Scientist: The target is a sulfurase from Pseudomonadota, possibly a single domain of it: MPILNPTGQQARIEFLAVVSGEKGIASTAVDSLTLDFGGIVGDTHYGSTRASCARVQRQYPKGTEIHNCRQLSVLSLEEIEQIRQAMDIAELDPTWLGASLVISGIPDFTHVPPASRLIAENGTAIVIDMENAPCRFPGLVIEERFPGKGARFPREALGRRGVTCYVERPGTLVKGDTLQLHCPPKNNWQGWP

The starting binder is a 63-residue miniprotein: GEEEIRRDIRQALEFARNILEDMRMSANGEYDDLSLEEQLELIERGFRLLRRDVRRIRRKARQ

In silico complex, binder last:
């Protein structure tokens, strides 16, 4: 029985970048991404495993070796524009947000369910892990360029700054590629508090 | 005018609060994705920008 459903929705890749570490969290634009099971080749988040961090400290002591489900930061072009407008700034560069991949065409992208897949025509596939909470680093970049504007970034980006992903099927992604969205079935889990 | 300057001060205050939260998170080991050195650099950069912002407000108020 199939457990993932094609939604008929697709994304277009608008922007690609890698985090080299030379600019802290900020990414640098590239023409293509080479993905394997460790993530983006050449990116500081590369690895099939990672040391657990504060985000999962209720589950694991910090430094516990766990699978790396945070290999890519994937954002929506439409959502970046919403943040830009809400912050009343002339420019919001995806590299300031540490973006790996920026897509267009999927509404409410940040809330696409965990376990959904984005699958390219060449078969390259990534899995959506979780909504990615805003950090403060982009606010410093914004403040430097637009004095008085940067402090609002976490508040204005909440719920619209994309998701973390990991690689399910290796391959290469380039600008203009189309990704098909496949989602798990909706359910009514009875254990919610 | 005075209203613009007070708005600028409120914006700088909001930014200062964010810097203090960065410090709190760093002190408690809660800052993800950065080494301790990178966290300290981020905090230092924040204070440098805040100082520059306050100096700009002061210059504007003199005009």
């Amino acid at each position: 029985m199939p457990i993932l459903n094609p939604t008929g929705q697709q994304a277009r890749i608008e922007f690609l970048a890698v985090v080299s570490g030379e600019k802290g969290i900020a990414s640098t634009a590239v023409d293509s991404l080479t993905l394997d099971f460790g993530g983006i080749v050449g990116d500081t988040h590369y690895g099939s495993t990672r040391a657990s961090c504060a985000r999962v400290q209720r589950q694991y002591p910090k430094g516990t070796e766990i699978h790396n489900c945070r290999q890519l930061s994937v954002l929506s072009l439409e959502e970046i524009e919403q943040i830009r407008q809400a912050m009343d700034i002339a420019e919001l560069d995806p590299t300031w947000l540490g973006a790996s991949l920026v897509i267009s065409g999927i509404p409410d992208f940040t809330h696409v369910p965990p376990a959904s897949r984005l699958i390219a025509e060449n078969g390259t596939a990534i899995v959506i892990d979780m909504e990615n909470a805003p950090c403060r680093f982009p606010g410093l970049v914004i403040e430097e360029r637009f004095p008085g504007k940067g402090a609002r970034f976490p508040r204005e980006a909440l719920g619209r700054r994309g998701v973390t992903c990991y690689v399910e099927r290796p391959g290469t992604l380039v600008k203009g590629d189309t990704l098909q969205l496949h989602c798990p079935p909706k359910n009514n889990w009875q254990g919610w508090p | 005018g005075e209203e613009e300057i007070r708005r600028d001060i409120r914006q700088a205050l909001e930014f200062a609060r964010n810097i203090l939260e960065d410090m709190r998170m760093s002190a408690n080991g809660e800052y993800d994705d950065l080494s301790l050195e990178e966290q300290l650099e981020l905090i230092e950069r924040g204070f440098r920008l805040l100082r520059r912002d306050v100096r700009r407000i002061r210059r504007k108020a003199r005009q």

Where does it sit?

Colleague: Its two helices lie against a helical patch of the target, where nonpolar F137 and L140 are flanked by R136, E143 and E144. The binder's connecting loop reaches the target's I25, A54, R55 and K62. All structures and binding effects here are computed, not measured.

Scientist: What happens with E30Q and D33S in the loop, plus R45Q and G46Q in helix 2?

Colleague: The variant ranks far worse, so the starting design remains our template. No reliable pose emerges. Losing the salt bridges from D33 to target R55 and from R45 to target E144 may be responsible, though E30 and G46, which only graze the target, change too.

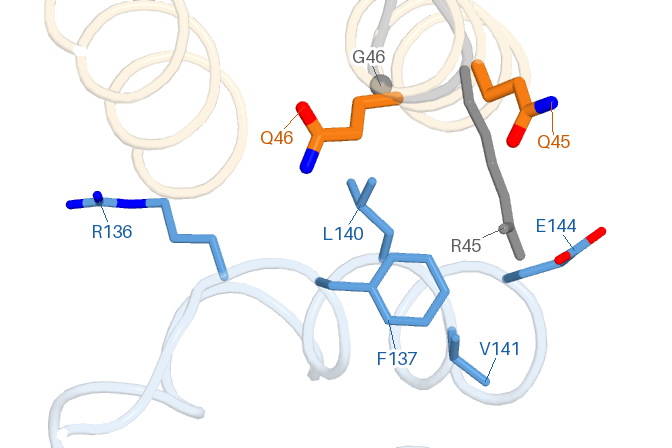
R45Q and G46Q laid onto the earlier pose near target L140 and E144, with old side chains gray, new ones orange and target residues blue. Only one of the repeated predictions is pictured each time, with dashes for its possible hydrogen bonds; the text goes by what most predictions agree on, which may be fewer bonds.

Scientist: And E21Y in helix 1 with R52E in helix 2?

Colleague: Predicted affinity falls, and both are dropped. Y21 rests on target R136 as the glutamate did. E52 loses arginine's packing and backbone hydrogen bond with target E144, and may be repelled by that acidic patch. Either substitution could be the cause.

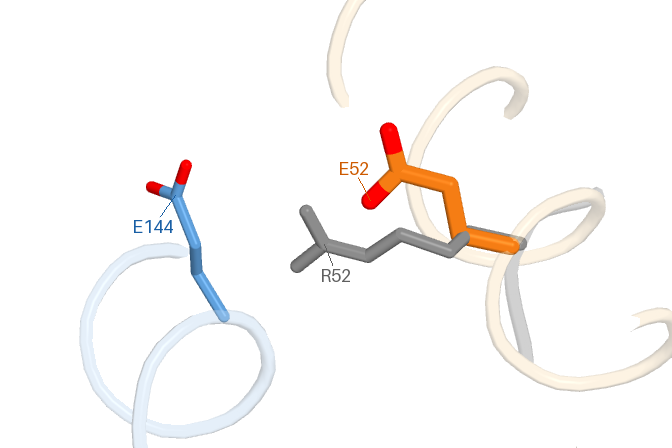
R52E beside target E144.

Scientist: What about D53M in helix 2?

Colleague: It is expected to hurt, so D53 stays. Methionine still touches target E143 and removes a close pairing of like charges. However, Q11 leaves target G148, N18 stops packing on A151, and R52 loses its backbone bond to E144, perhaps reflecting a shifted fit.

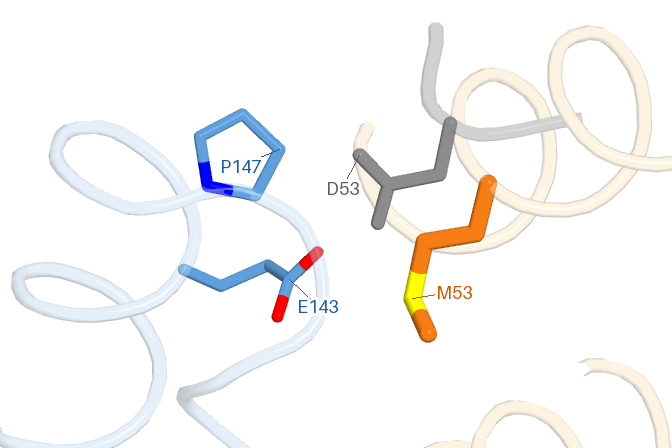
D53M near target E143 and P147.

Scientist: How does N18Y in helix 1 fare with E30I in the loop?

Colleague: The modelled interface improves, and this becomes the template. N18 touched target R136 and A151, bonding to the A151 backbone. The larger tyrosine also covers G139 and P154, and hydrogen-bonds to the backbone of R136 and G139. Position 30 still only brushes A54 and K62, so I suspect the tyrosine matters more.

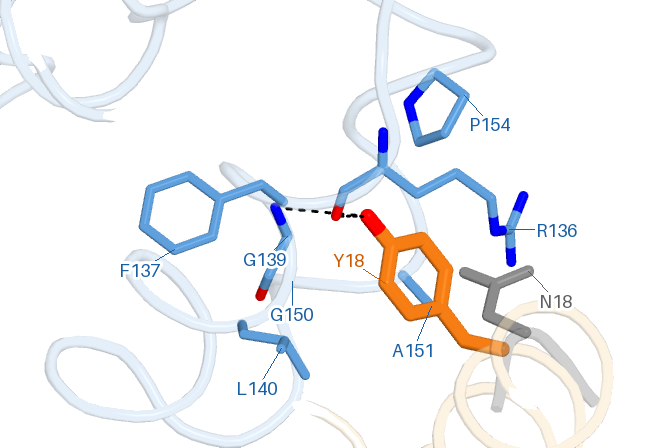
N18Y among target R136, G139, A151 and P154.

Scientist: Suppose we combine Q11D, D22L, D33E and L42H?

Colleague: That ranks better, and all four carry forward. In the loop, the longer E33 keeps the salt bridge to target R55 and adds packing on it and C53. In helix 1, L22 trades a salt bridge with R136 for nonpolar contact with L140, still touching R136. D11 stays on G148, and H42, in helix 2, on F137 and L140. Y18's own backbone loses a bond to R136. No substitution can be credited alone.

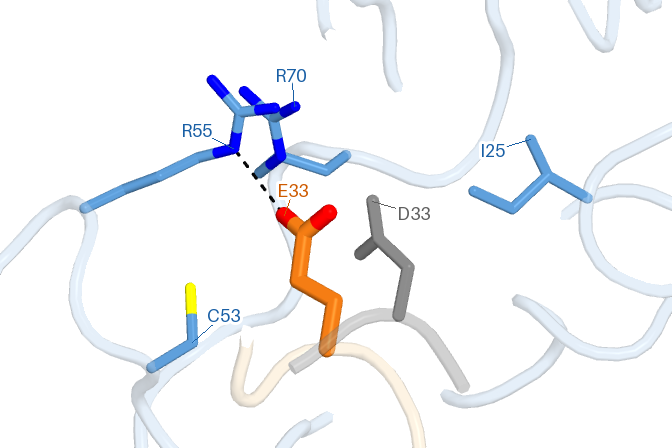
D33E near target C53 and R55.

Scientist: What do E33K in the loop and L49F in helix 2 do?

Colleague: Predicted affinity falls sharply, so neither is kept. Lysine replaces the salt bridge with a like charge that scarcely reaches target R55. The bulkier F49 leaves L140 and lies against E143 and E144. The binder's R45 also loses its bridge to E144, and D32 and L34 lose packing. Charge and bulk could both contribute.

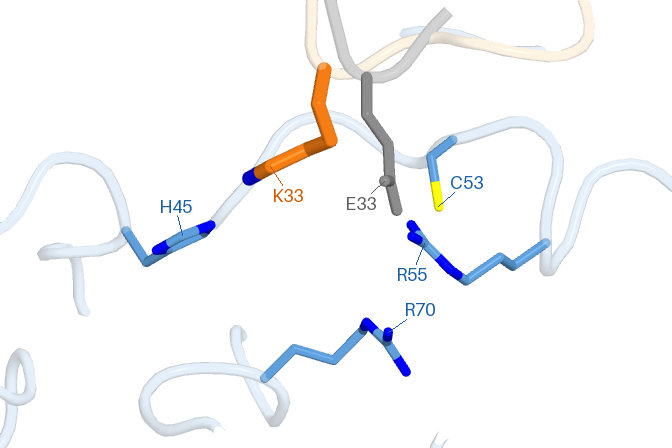
E33K near target C53 and R55.

Scientist: And D11R with Y18K, both in helix 1?

Colleague: The modelled interface deteriorates greatly, and the template stands. R11 still meets target G148, but K18 retains only A151, giving up tyrosine's broad packing and hydrogen bonds. That loss seems the likelier cause, although both add positive charge near the target's arginines.

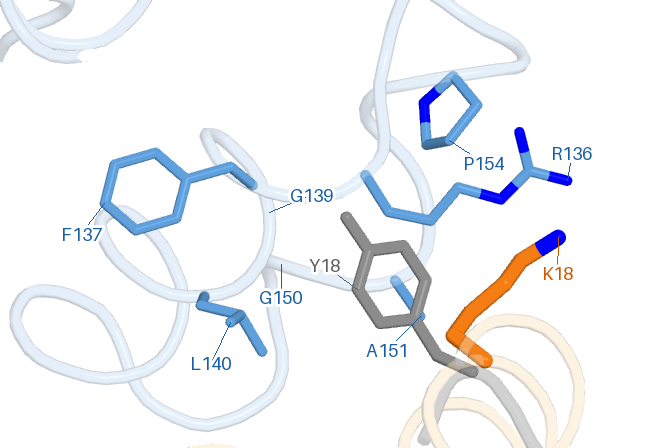
Y18K among target R136, G139, A151 and P154.

Scientist: How about N28S at the end of helix 1, with L34M in the loop?

Colleague: The ranking is essentially unchanged, and neither is adopted. Serine loses a faint touch on target K62. Methionine shifts from I25 to F137, which the binder's L22 and Y31 now also reach, possibly an even trade of nonpolar contacts.

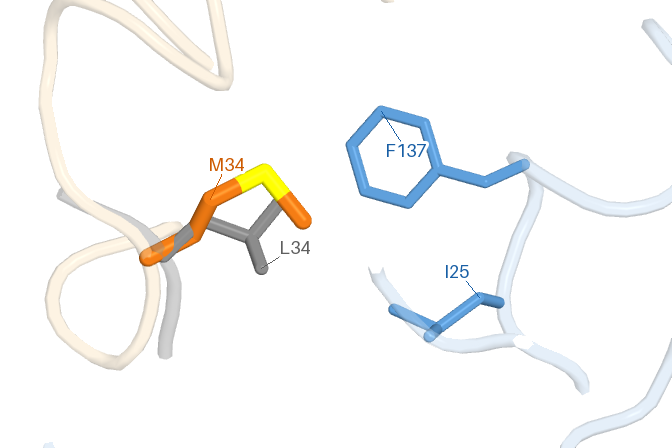
L34M near target I25 and F137.

Scientist: What does M25E in helix 1 do?

Colleague: Predicted affinity rises, and E25 joins the template. Methionine hardly met target R136, whereas glutamate packs against it and forms a salt bridge, a plausible source of the gain. In the loop, Y31 and L34 gain contact with F137, while E33 exchanges packing on R55 for an added bridge to R50.

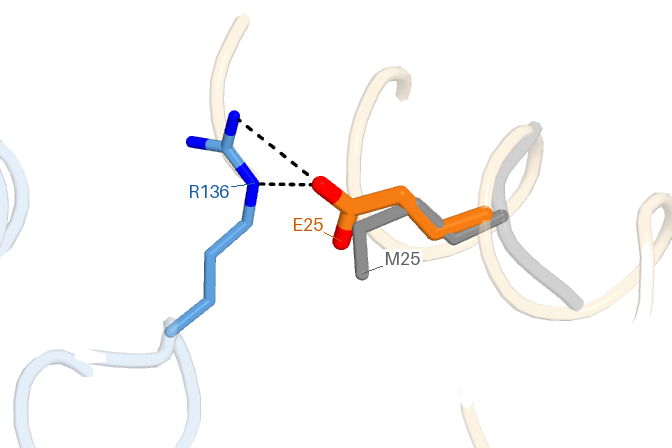
M25E beside target R136.

Scientist: And R45Y in helix 2?

Colleague: It is expected to help, so it carries forward. Arginine lay on target L140 and V141 and bridged to E144. Tyrosine packs on L140 and E144 and hydrogen-bonds to the latter, while Y18 loses its bond to G139. A ring with a polar tip may suit this boundary between nonpolar and acidic surface.

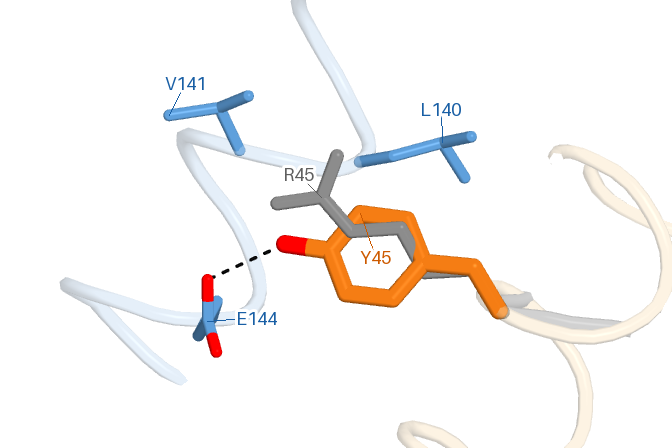
R45Y near target L140, V141 and E144.

Scientist: What about L22I and E25Q in helix 1, with Y31R and D32K in the loop?

Colleague: This variant ranks worse and is set aside. Q25 loses the bridge to target R136, I22 moves from F137 to L140, and R31 lets go of F137. K32 abandons C53, the A54 backbone bond and a bridge to K62. Making the binder more positive beside a basic surface probably hurts, though lost packing could too.

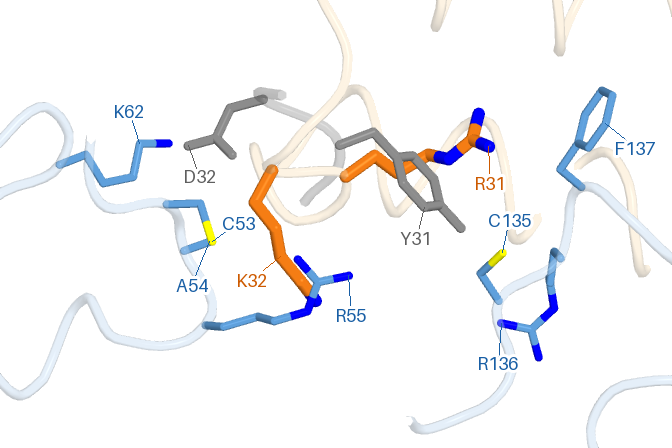
D32K and Y31R near target C53, A54, K62 and F137.

Scientist: What if we make R52Q in helix 2?

Colleague: Predicted affinity holds about level, and R52 stays. Arginine packs on target E144 and bonds to the backbone of E143 and E144. Glutamine makes no lasting contact, so those interactions appear dispensable.

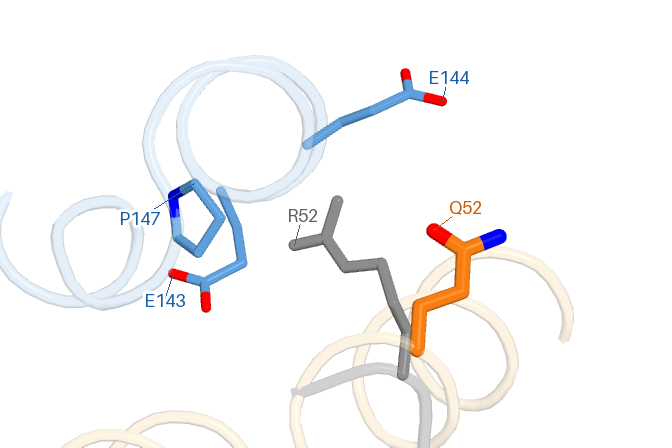
R52Q near target E143 and E144.

Scientist: And D11E in helix 1?

Colleague: It ranks about the same, so we keep D11. Both acids rest on target G148, and the binder's D32 gains packing on A54. The extra length seems immaterial.

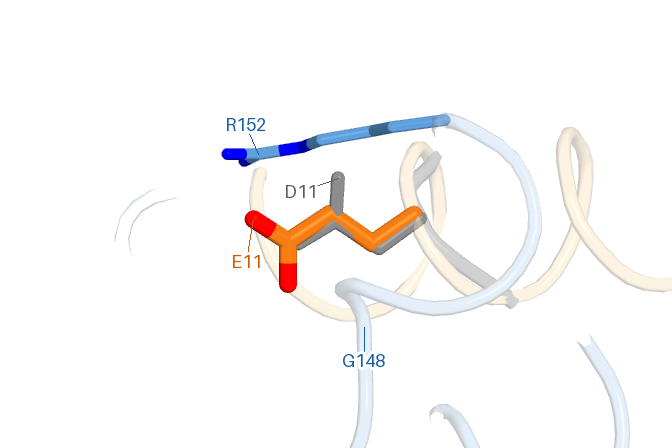
D11E near target G148 and R152.

Scientist: How does R52W in helix 2 compare?

Colleague: The modelled interface is no better or worse, and the template is unchanged. Like glutamine, tryptophan finds no stable partner. The earlier setback with E21Y and R52E therefore more likely reflects the negative charge or Y21 than the missing arginine.

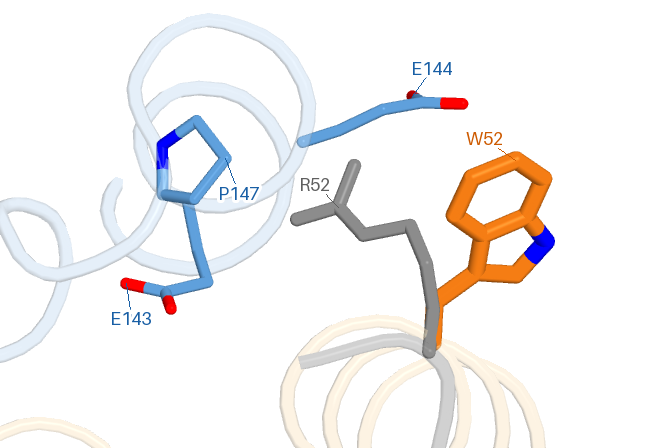
R52W near target E143 and E144.

Scientist: And L34F in the loop?

Colleague: It is expected to make little difference, so L34 remains. Phenylalanine touches target I25 and F137 just as leucine does, and D32 picks up A54. The ring offers no apparent advantage.

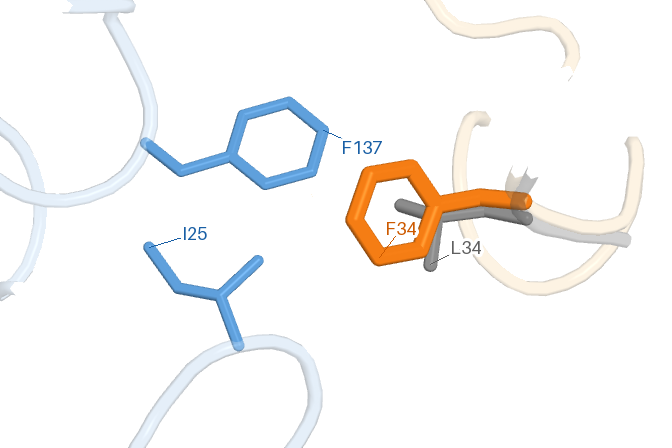
L34F near target I25 and F137.

Scientist: Which design comes out best overall?

Colleague: The template carrying Q11D, N18Y, D22L, M25E, E30I, D33E, L42H and R45Y: GEEEIRRDIRDALEFARYILELMRESANGIYDELSLEEQLEHIEYGFRLLRRDVRRIRRKARQ

It ranks far better than the start, with a confidently predicted interface.

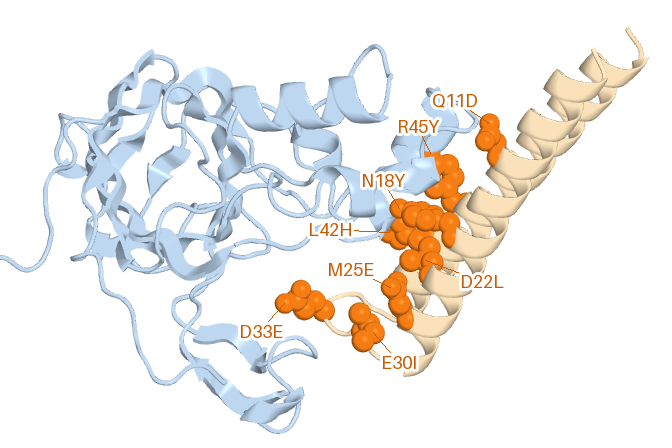
The final complex, with the target pale blue, the binder pale orange and side chains that differ from the start as orange spheres.

Scientist: So what does this target want from a binder?

Colleague: The predictions favor tyrosine at binder position 18, against target R136, G139, A151 and P154, and at 45, spanning L140 and E144. They favor acids facing the target's basic residues: E25 for R136, D32 for K62, and E33 for R50 and R55. The binder's F15, L22, Y31, L34, H42 and L49 cover the nonpolar patch around F137 and L140, though their individual worth is unresolved.

Position 11 accepts either acid, 34 accepts leucine or phenylalanine, and 52 tolerates glutamine or tryptophan. Avoid methionine at 53. Be wary of lysine at 18, 32 or 33, phenylalanine at 49 and glutamate at 52, although those appear only in combined substitutions.